Side-chain replacements in a minibinder against CheX

The target was the chemotaxis protein CheX from Hydrogenimonas.

Target sequence: MKRARLNELLQTAMMEVFSQTFGLELQPCEAPPAEDGYTAEIPFSDGRESFSAAVWVQKPILRRLANLLLFEEDPDEETLRDLTSELANFIVGHAKMAASDKNLPYSIETPRFSGIKPLEQSDRTLLYEFENQCVALQIKGLNG

Starting binder sequence: MSREERRRELREELLEDILELAEEGGDADEHIIRILESVADYSEYMGLSVRFLEKVVKALKDFLEAVKEAEKQ

Every structure and binding outcome described here was predicted by computation, and none was measured.

The starting design served as the first parent, the best design so far against which a step was judged. R34M+A59Y+F63L changed binder Arg34 in helix 2, which had no steady target contact, and Ala59 and Phe63 in helix 3. Both lay against target Phe71, and Ala59 also met Leu70. The replacements yielded a binder predicted to grip less firmly than the parent. No reliable pose emerged. Tyrosine may have crowded the space that alanine filled, but its effect could not be separated from the others.

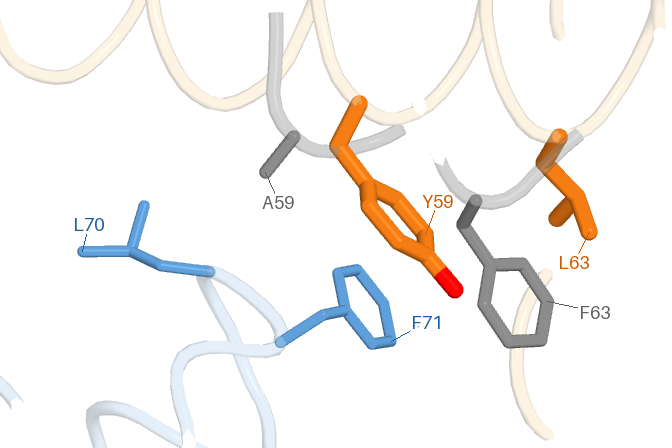
A59Y and F63L near target Leu70 and Phe71, with old side chains in gray, new ones in orange and target residues in blue. Here and below, any dashes link polar atoms that lie close in one sampled model; the discussion ignores those that don't recur across predictions.

L60I+F63Y altered two helix 3 residues that rested on target Phe71. According to the prediction, the variant bound about as well as the parent, which was retained. Ile60 and Tyr63 both still met Phe71, suggesting that this patch accepted modest changes in shape provided the nonpolar surface remained.

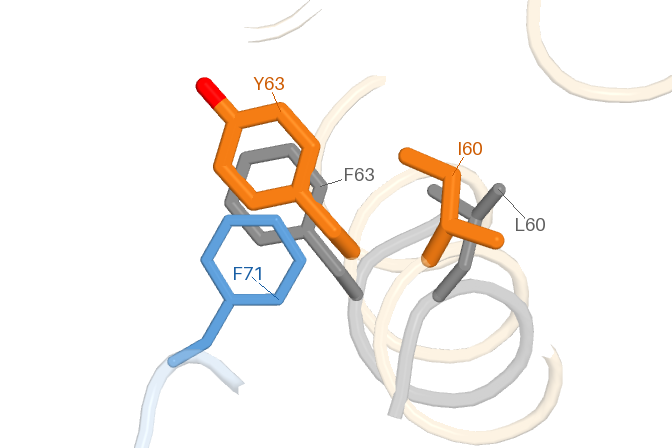
F63Y and L60I beside target Phe71.

R34L placed leucine at a helix 2 position where arginine had made no consistent contact with CheX. The predicted change in binding was a large decrease, and the variant could not be placed with confidence. The contacts did not explain this. Both nonpolar replacements at position 34 had appeared in poorer designs, so the arginine may have mattered indirectly.

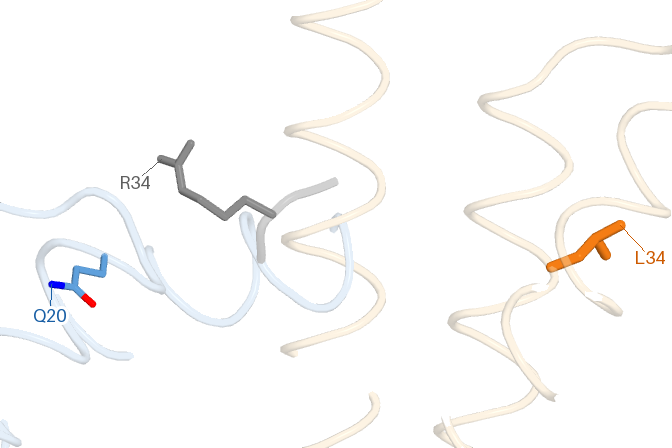
R34L near target Gln20, with the variant laid onto the parent's pose.

S49I replaced the serine in the loop between binder helices 2 and 3 that formed a hydrogen bond with target Glu86. Set against the parent, the variant was expected to bind far more weakly. It had no dependable pose. Isoleucine has no hydroxyl to offer a carboxylate, and its branched side chain may also have suited the loop poorly.

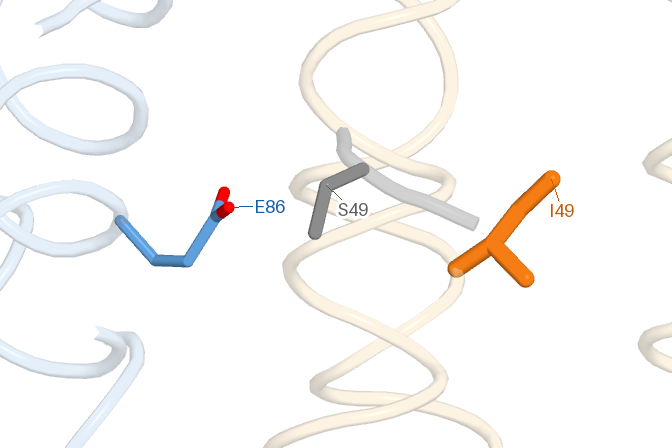
S49I near target Glu86, with the variant laid onto the parent's pose.

Y42M changed a helix 2 tyrosine that lay against target Phe90, His94 and Met97 and hydrogen-bonded to His94. This yielded a binder with about the same predicted grip, and the parent stayed. Met42 reached the same residues without the hydrogen bond, which suggested that nonpolar bulk mattered more here than the hydroxyl.

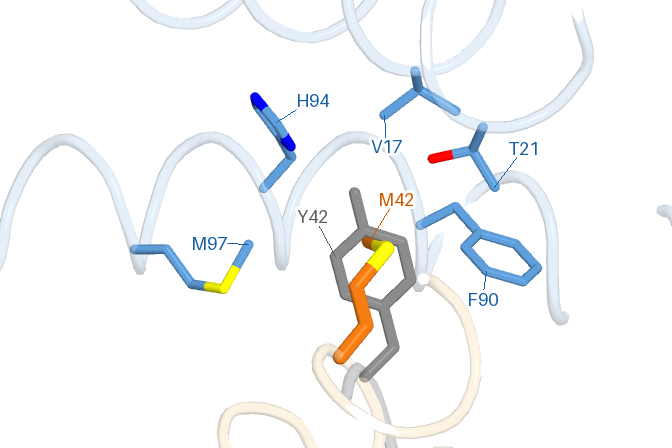
Y42M among target Val17, Thr21, Phe90, His94 and Met97.

K55H+L60G involved two helix 3 residues. Lys55 formed a hydrogen bond with target Thr79 and a salt bridge with Asp82, while Leu60 touched Phe71. The prediction had this variant binding worse than the parent, with no trustworthy pose. Histidine is shorter than lysine and mostly uncharged, and glycine removes packing surface and tends to destabilize helices. Either could have been responsible.

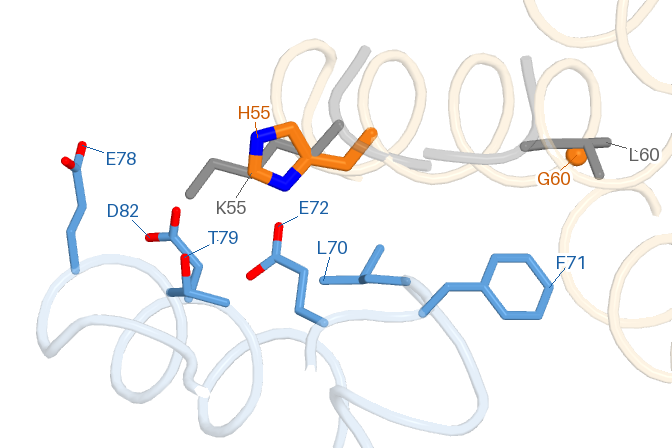
K55H and L60G near target Leu70, Phe71, Glu72, Glu78, Thr79 and Asp82.

L60D put aspartate in place of the binder leucine next to target Phe71. Computed binding fell sharply, and the complex had no well-defined arrangement. A charge is costly to bury against an aromatic ring. Together with the isoleucine and glycine variants, this pointed to a need for a substantial hydrophobic side chain at position 60.

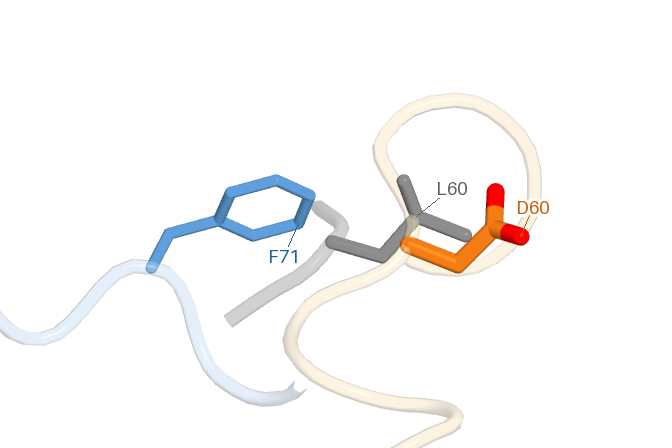
L60D beside target Phe71.

Y45M+M46W+F52E changed binder Tyr45, which contacted target Met97; Met46, which lay on Asn89 and Gly93; and Phe52, which met Leu83 and Glu86. Of variant and parent, the variant was predicted to be much the weaker binder. Its pose was uncertain. Glutamate at 52 would have brought negative charge toward Glu86, and tryptophan may have crowded the loop, although neither was tested alone.

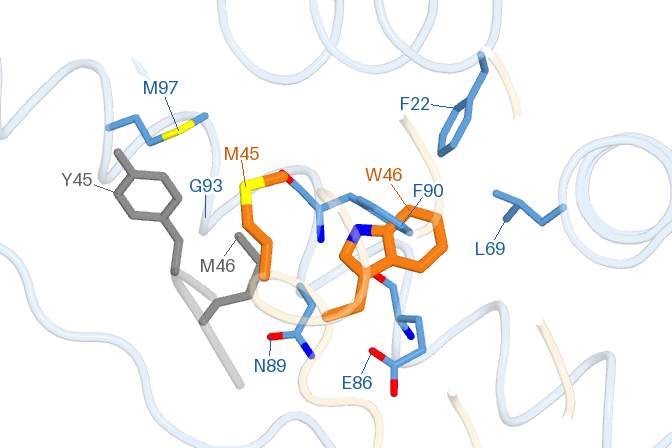
Y45M and M46W near target Asn89, Phe90, Gly93 and Met97, with the variant laid onto the parent's pose.

M46G removed the loop side chain that rested on target Asn89 and Gly93. The resulting binder was predicted to grip more firmly and became the parent. Gly46 only grazed those residues, so its own contacts did not explain the gain. Less bulk or greater backbone freedom may have let the loop settle against the target helix.

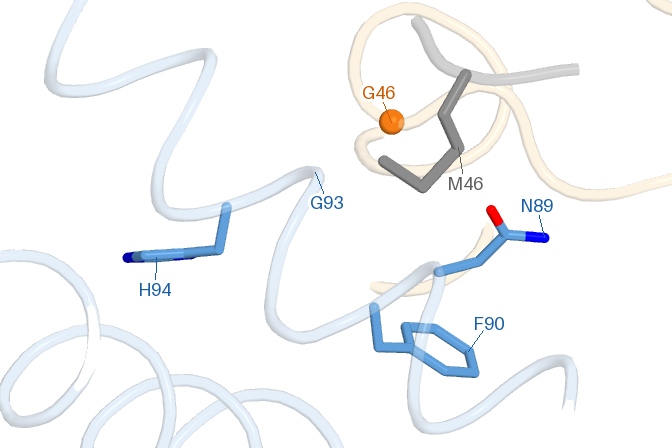
M46G beside target Asn89, Phe90, Gly93 and His94.

K55R exchanged one basic residue for another in helix 3, where the parent's lysine formed a salt bridge with target Asp82. According to the prediction, the variant bound better, and it was carried forward. Arg55 paired with Glu72 instead, hydrogen-bonded to Thr79, and lay against Leu70 and Thr79. Binder Phe52 also gained contact with target Leu69. Arginine's longer reach and broad guanidinium group probably let it combine charge pairing with packing.

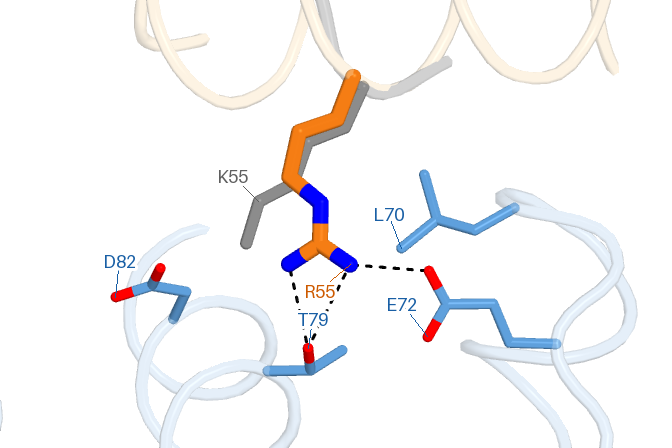
K55R among target Leu70, Glu72, Thr79 and Asp82.

I32V+F52Q+R55Y changed that arginine, with its links to target Leu70, Glu72 and Thr79, along with binder Ile32, which touched Phe71, and Phe52, which now met Leu69, Leu83, Glu86 and Phe90. The modelled effect on binding was a large decrease, and no convincing pose was found. Losing both a central hydrophobic ring and a positive charge was a plausible cause, but the shares were unknown.

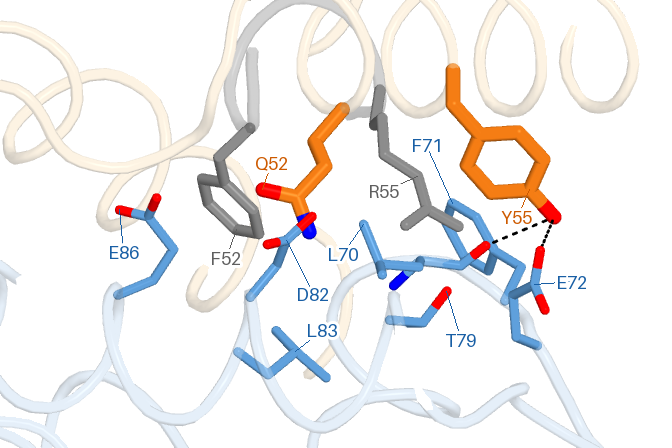
F52Q and R55Y near target Leu70, Glu72, Thr79, Asp82, Leu83 and Glu86.

S38M enlarged a helix 2 residue that sat against target Thr21. Beside the parent, the variant was expected to bind more weakly. Met38 still touched Thr21 but found no new partner, so this close approach may have favored a small side chain.

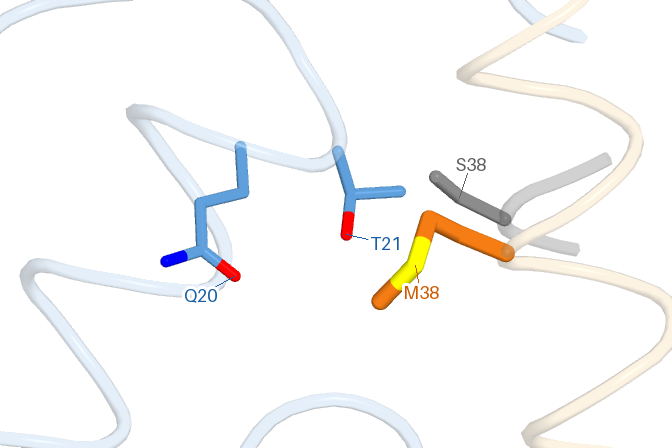
S38M beside target Gln20 and Thr21.

S38N+Y45E+R51V altered binder Ser38 on target Thr21, Tyr45 on Met97, and Arg51, which formed a salt bridge with Asp82. The combination yielded a binder predicted to grip far less firmly. Asn38 kept Thr21 and added a hydrogen bond to the Gln20 backbone, and Glu45 still reached Met97, but Val51 had no steady contact. Binder Tyr42 also lost target Val17, and the Ser49 backbone lost its hydrogen bond to Glu86. Removing a positive charge and adding a negative one may have suited this acidic surface badly, though no replacement was isolated.

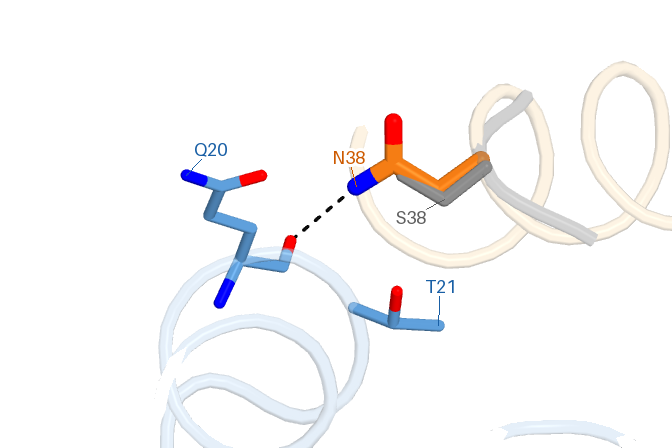
S38N beside target Gln20 and Thr21.

G47H+F52Y+R55L changed loop residue Gly47, whose backbone hydrogen-bonded to target Asn89; Phe52, which met Leu69, Leu83, Glu86 and Phe90; and Arg55, which engaged Leu70, Glu72 and Thr79. The prediction placed its binding far below the parent's. His47 kept the backbone bond and reached Ile108, but Tyr52 held only Leu83 and Glu86, and Leu55 merely brushed Leu70. Binder Ile35 also lost target Leu68. The losses along helix 3 probably outweighed the added loop contact.

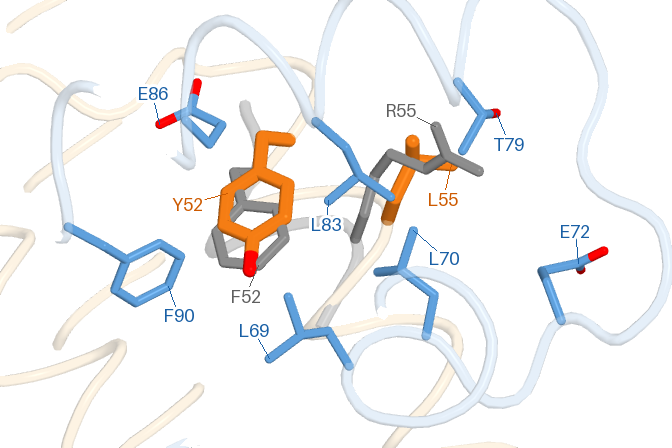
F52Y and R55L among target Leu69, Leu70, Glu72, Thr79, Leu83, Glu86 and Phe90.

L36H+L48I replaced Leu36 in helix 2, which only skimmed target Leu69 and Phe71, and Leu48 in the loop, which lay on Phe90. Predicted binding increased, and this variant became the parent. His36 rested against Phe71, while Ile48 kept Phe90. Binder Ser38 gained a hydrogen bond to target Thr21, Phe52 exchanged Phe90 for Leu70, Leu60 regained Phe71, and Tyr42 lost Val17. The interface seemed to have settled more closely around Phe71, but neither replacement could be credited alone.

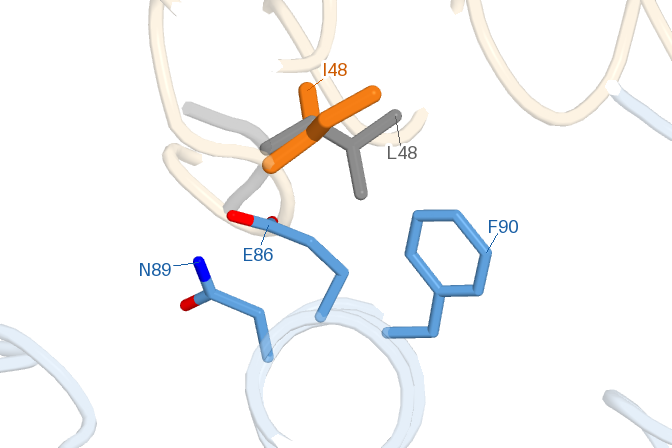
L48I beside target Glu86, Asn89 and Phe90.

I32T+I35T+G47A changed binder Ile32 on target Phe71, Ile35 on Thr21 and Leu68, and Gly47, which shared a backbone hydrogen bond with Phe90. Compared with the parent, the variant was predicted to bind more tightly, and all three replacements were kept. Thr32 still met Phe71, and Thr35 touched Thr21 and hydrogen-bonded to its backbone. Ala47 made only glancing contacts around Asn89 and Phe90. Binder His36 now lay against target Leu69 and hydrogen-bonded to its backbone, Phe52 reached Asp82, and Tyr42 lost His94. The smaller threonines may have let helix 2 approach the target backbone, although the gain belonged to the set.

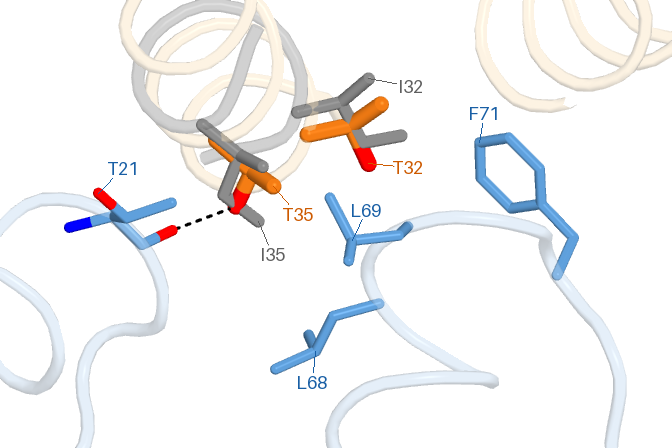
I35T and I32T near target Thr21, Leu68, Leu69 and Phe71.

A47D introduced a charge where the loop alanine lightly touched target Glu86, Asn89, Phe90 and Gly93. It yielded a binder with a weaker predicted grip than the parent. Asp47 formed a backbone hydrogen bond with Asn89, binder Tyr42 switched its hydrogen bond from target Thr21 to His94, and Phe52 lost Asp82. A carboxylate may have been unwelcome so near Glu86, shifting the binder despite the new bond.

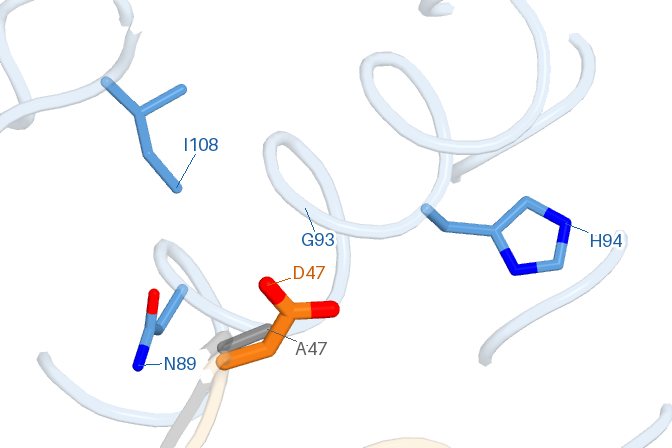
A47D near target Asn89, Gly93, His94 and Ile108.

Y42F removed the hydroxyl from the binder tyrosine that hydrogen-bonded to target Thr21 and lay against Thr21 and Phe90. According to the prediction, the variant bound much as the parent did, and tyrosine was retained. Phe42 kept the packing and also reached Val17. As with methionine earlier, the hydroxyl appeared dispensable.

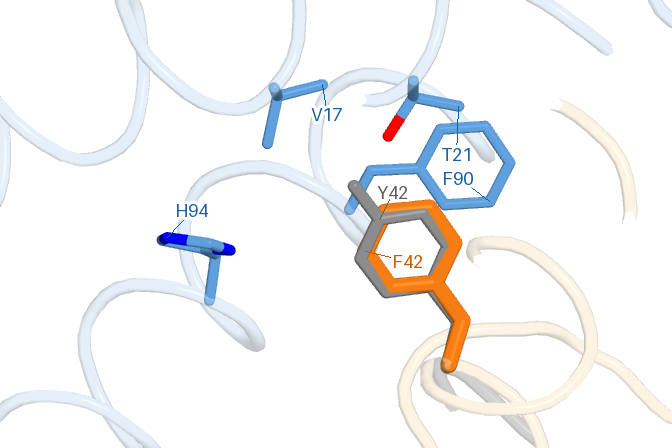
Y42F among target Val17, Thr21, Phe90 and His94.

The best design overall carried I32T+I35T+L36H+M46G+G47A+L48I+K55R. It was predicted to bind far better than the starting design, with a confidently modelled interface.

Final binder sequence: MSREERRRELREELLEDILELAEEGGDADEHTIRTHESVADYSEYGAISVRFLERVVKALKDFLEAVKEAEKQ

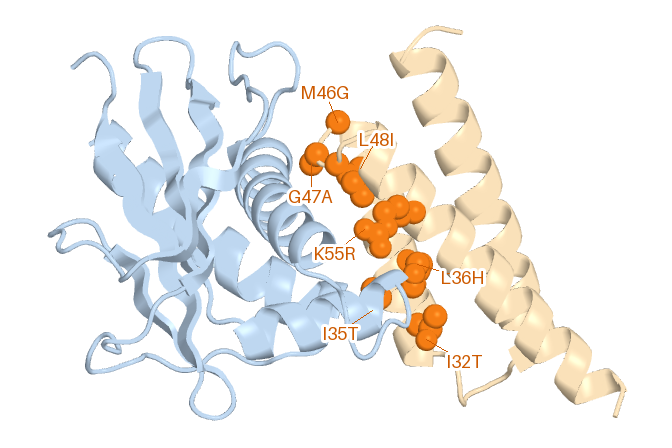
The final complex, with the target in pale blue, the binder in pale orange and side chains that differ from the start as orange spheres.

The predictions favored a binder that covered the hydrophobic patch formed by target Leu69, Leu70 and Phe71. Binder Ala59, Leu60 and Phe63 approached it from helix 3, and Thr32 and His36 from helix 2, while Phe52 spanned from the patch to Leu83 and Glu86. Position 60 called for a sizeable nonpolar residue. Every design lacking Phe52 fared much worse, though always with other changes present. The target's acidic residues were best met by binder Arg51 at Glu78 and Asp82, Arg55 at Glu72, and the Ser49 hydroxyl at Glu86.

Near target Thr21, the favored design used small hydrogen-bonding residues, Thr35 and Ser38. Target Phe90 was covered by binder Ile48 and a large side chain at 42, where tyrosine, phenylalanine and methionine served about equally, and Tyr45 covered target Met97. The binder loop did best with glycine at 46 and alanine at 47. The predictions argued against aspartate at 47 or 60, methionine at 38, isoleucine at 49, and leucine in place of Arg34, even though that arginine had no steady contact with the target.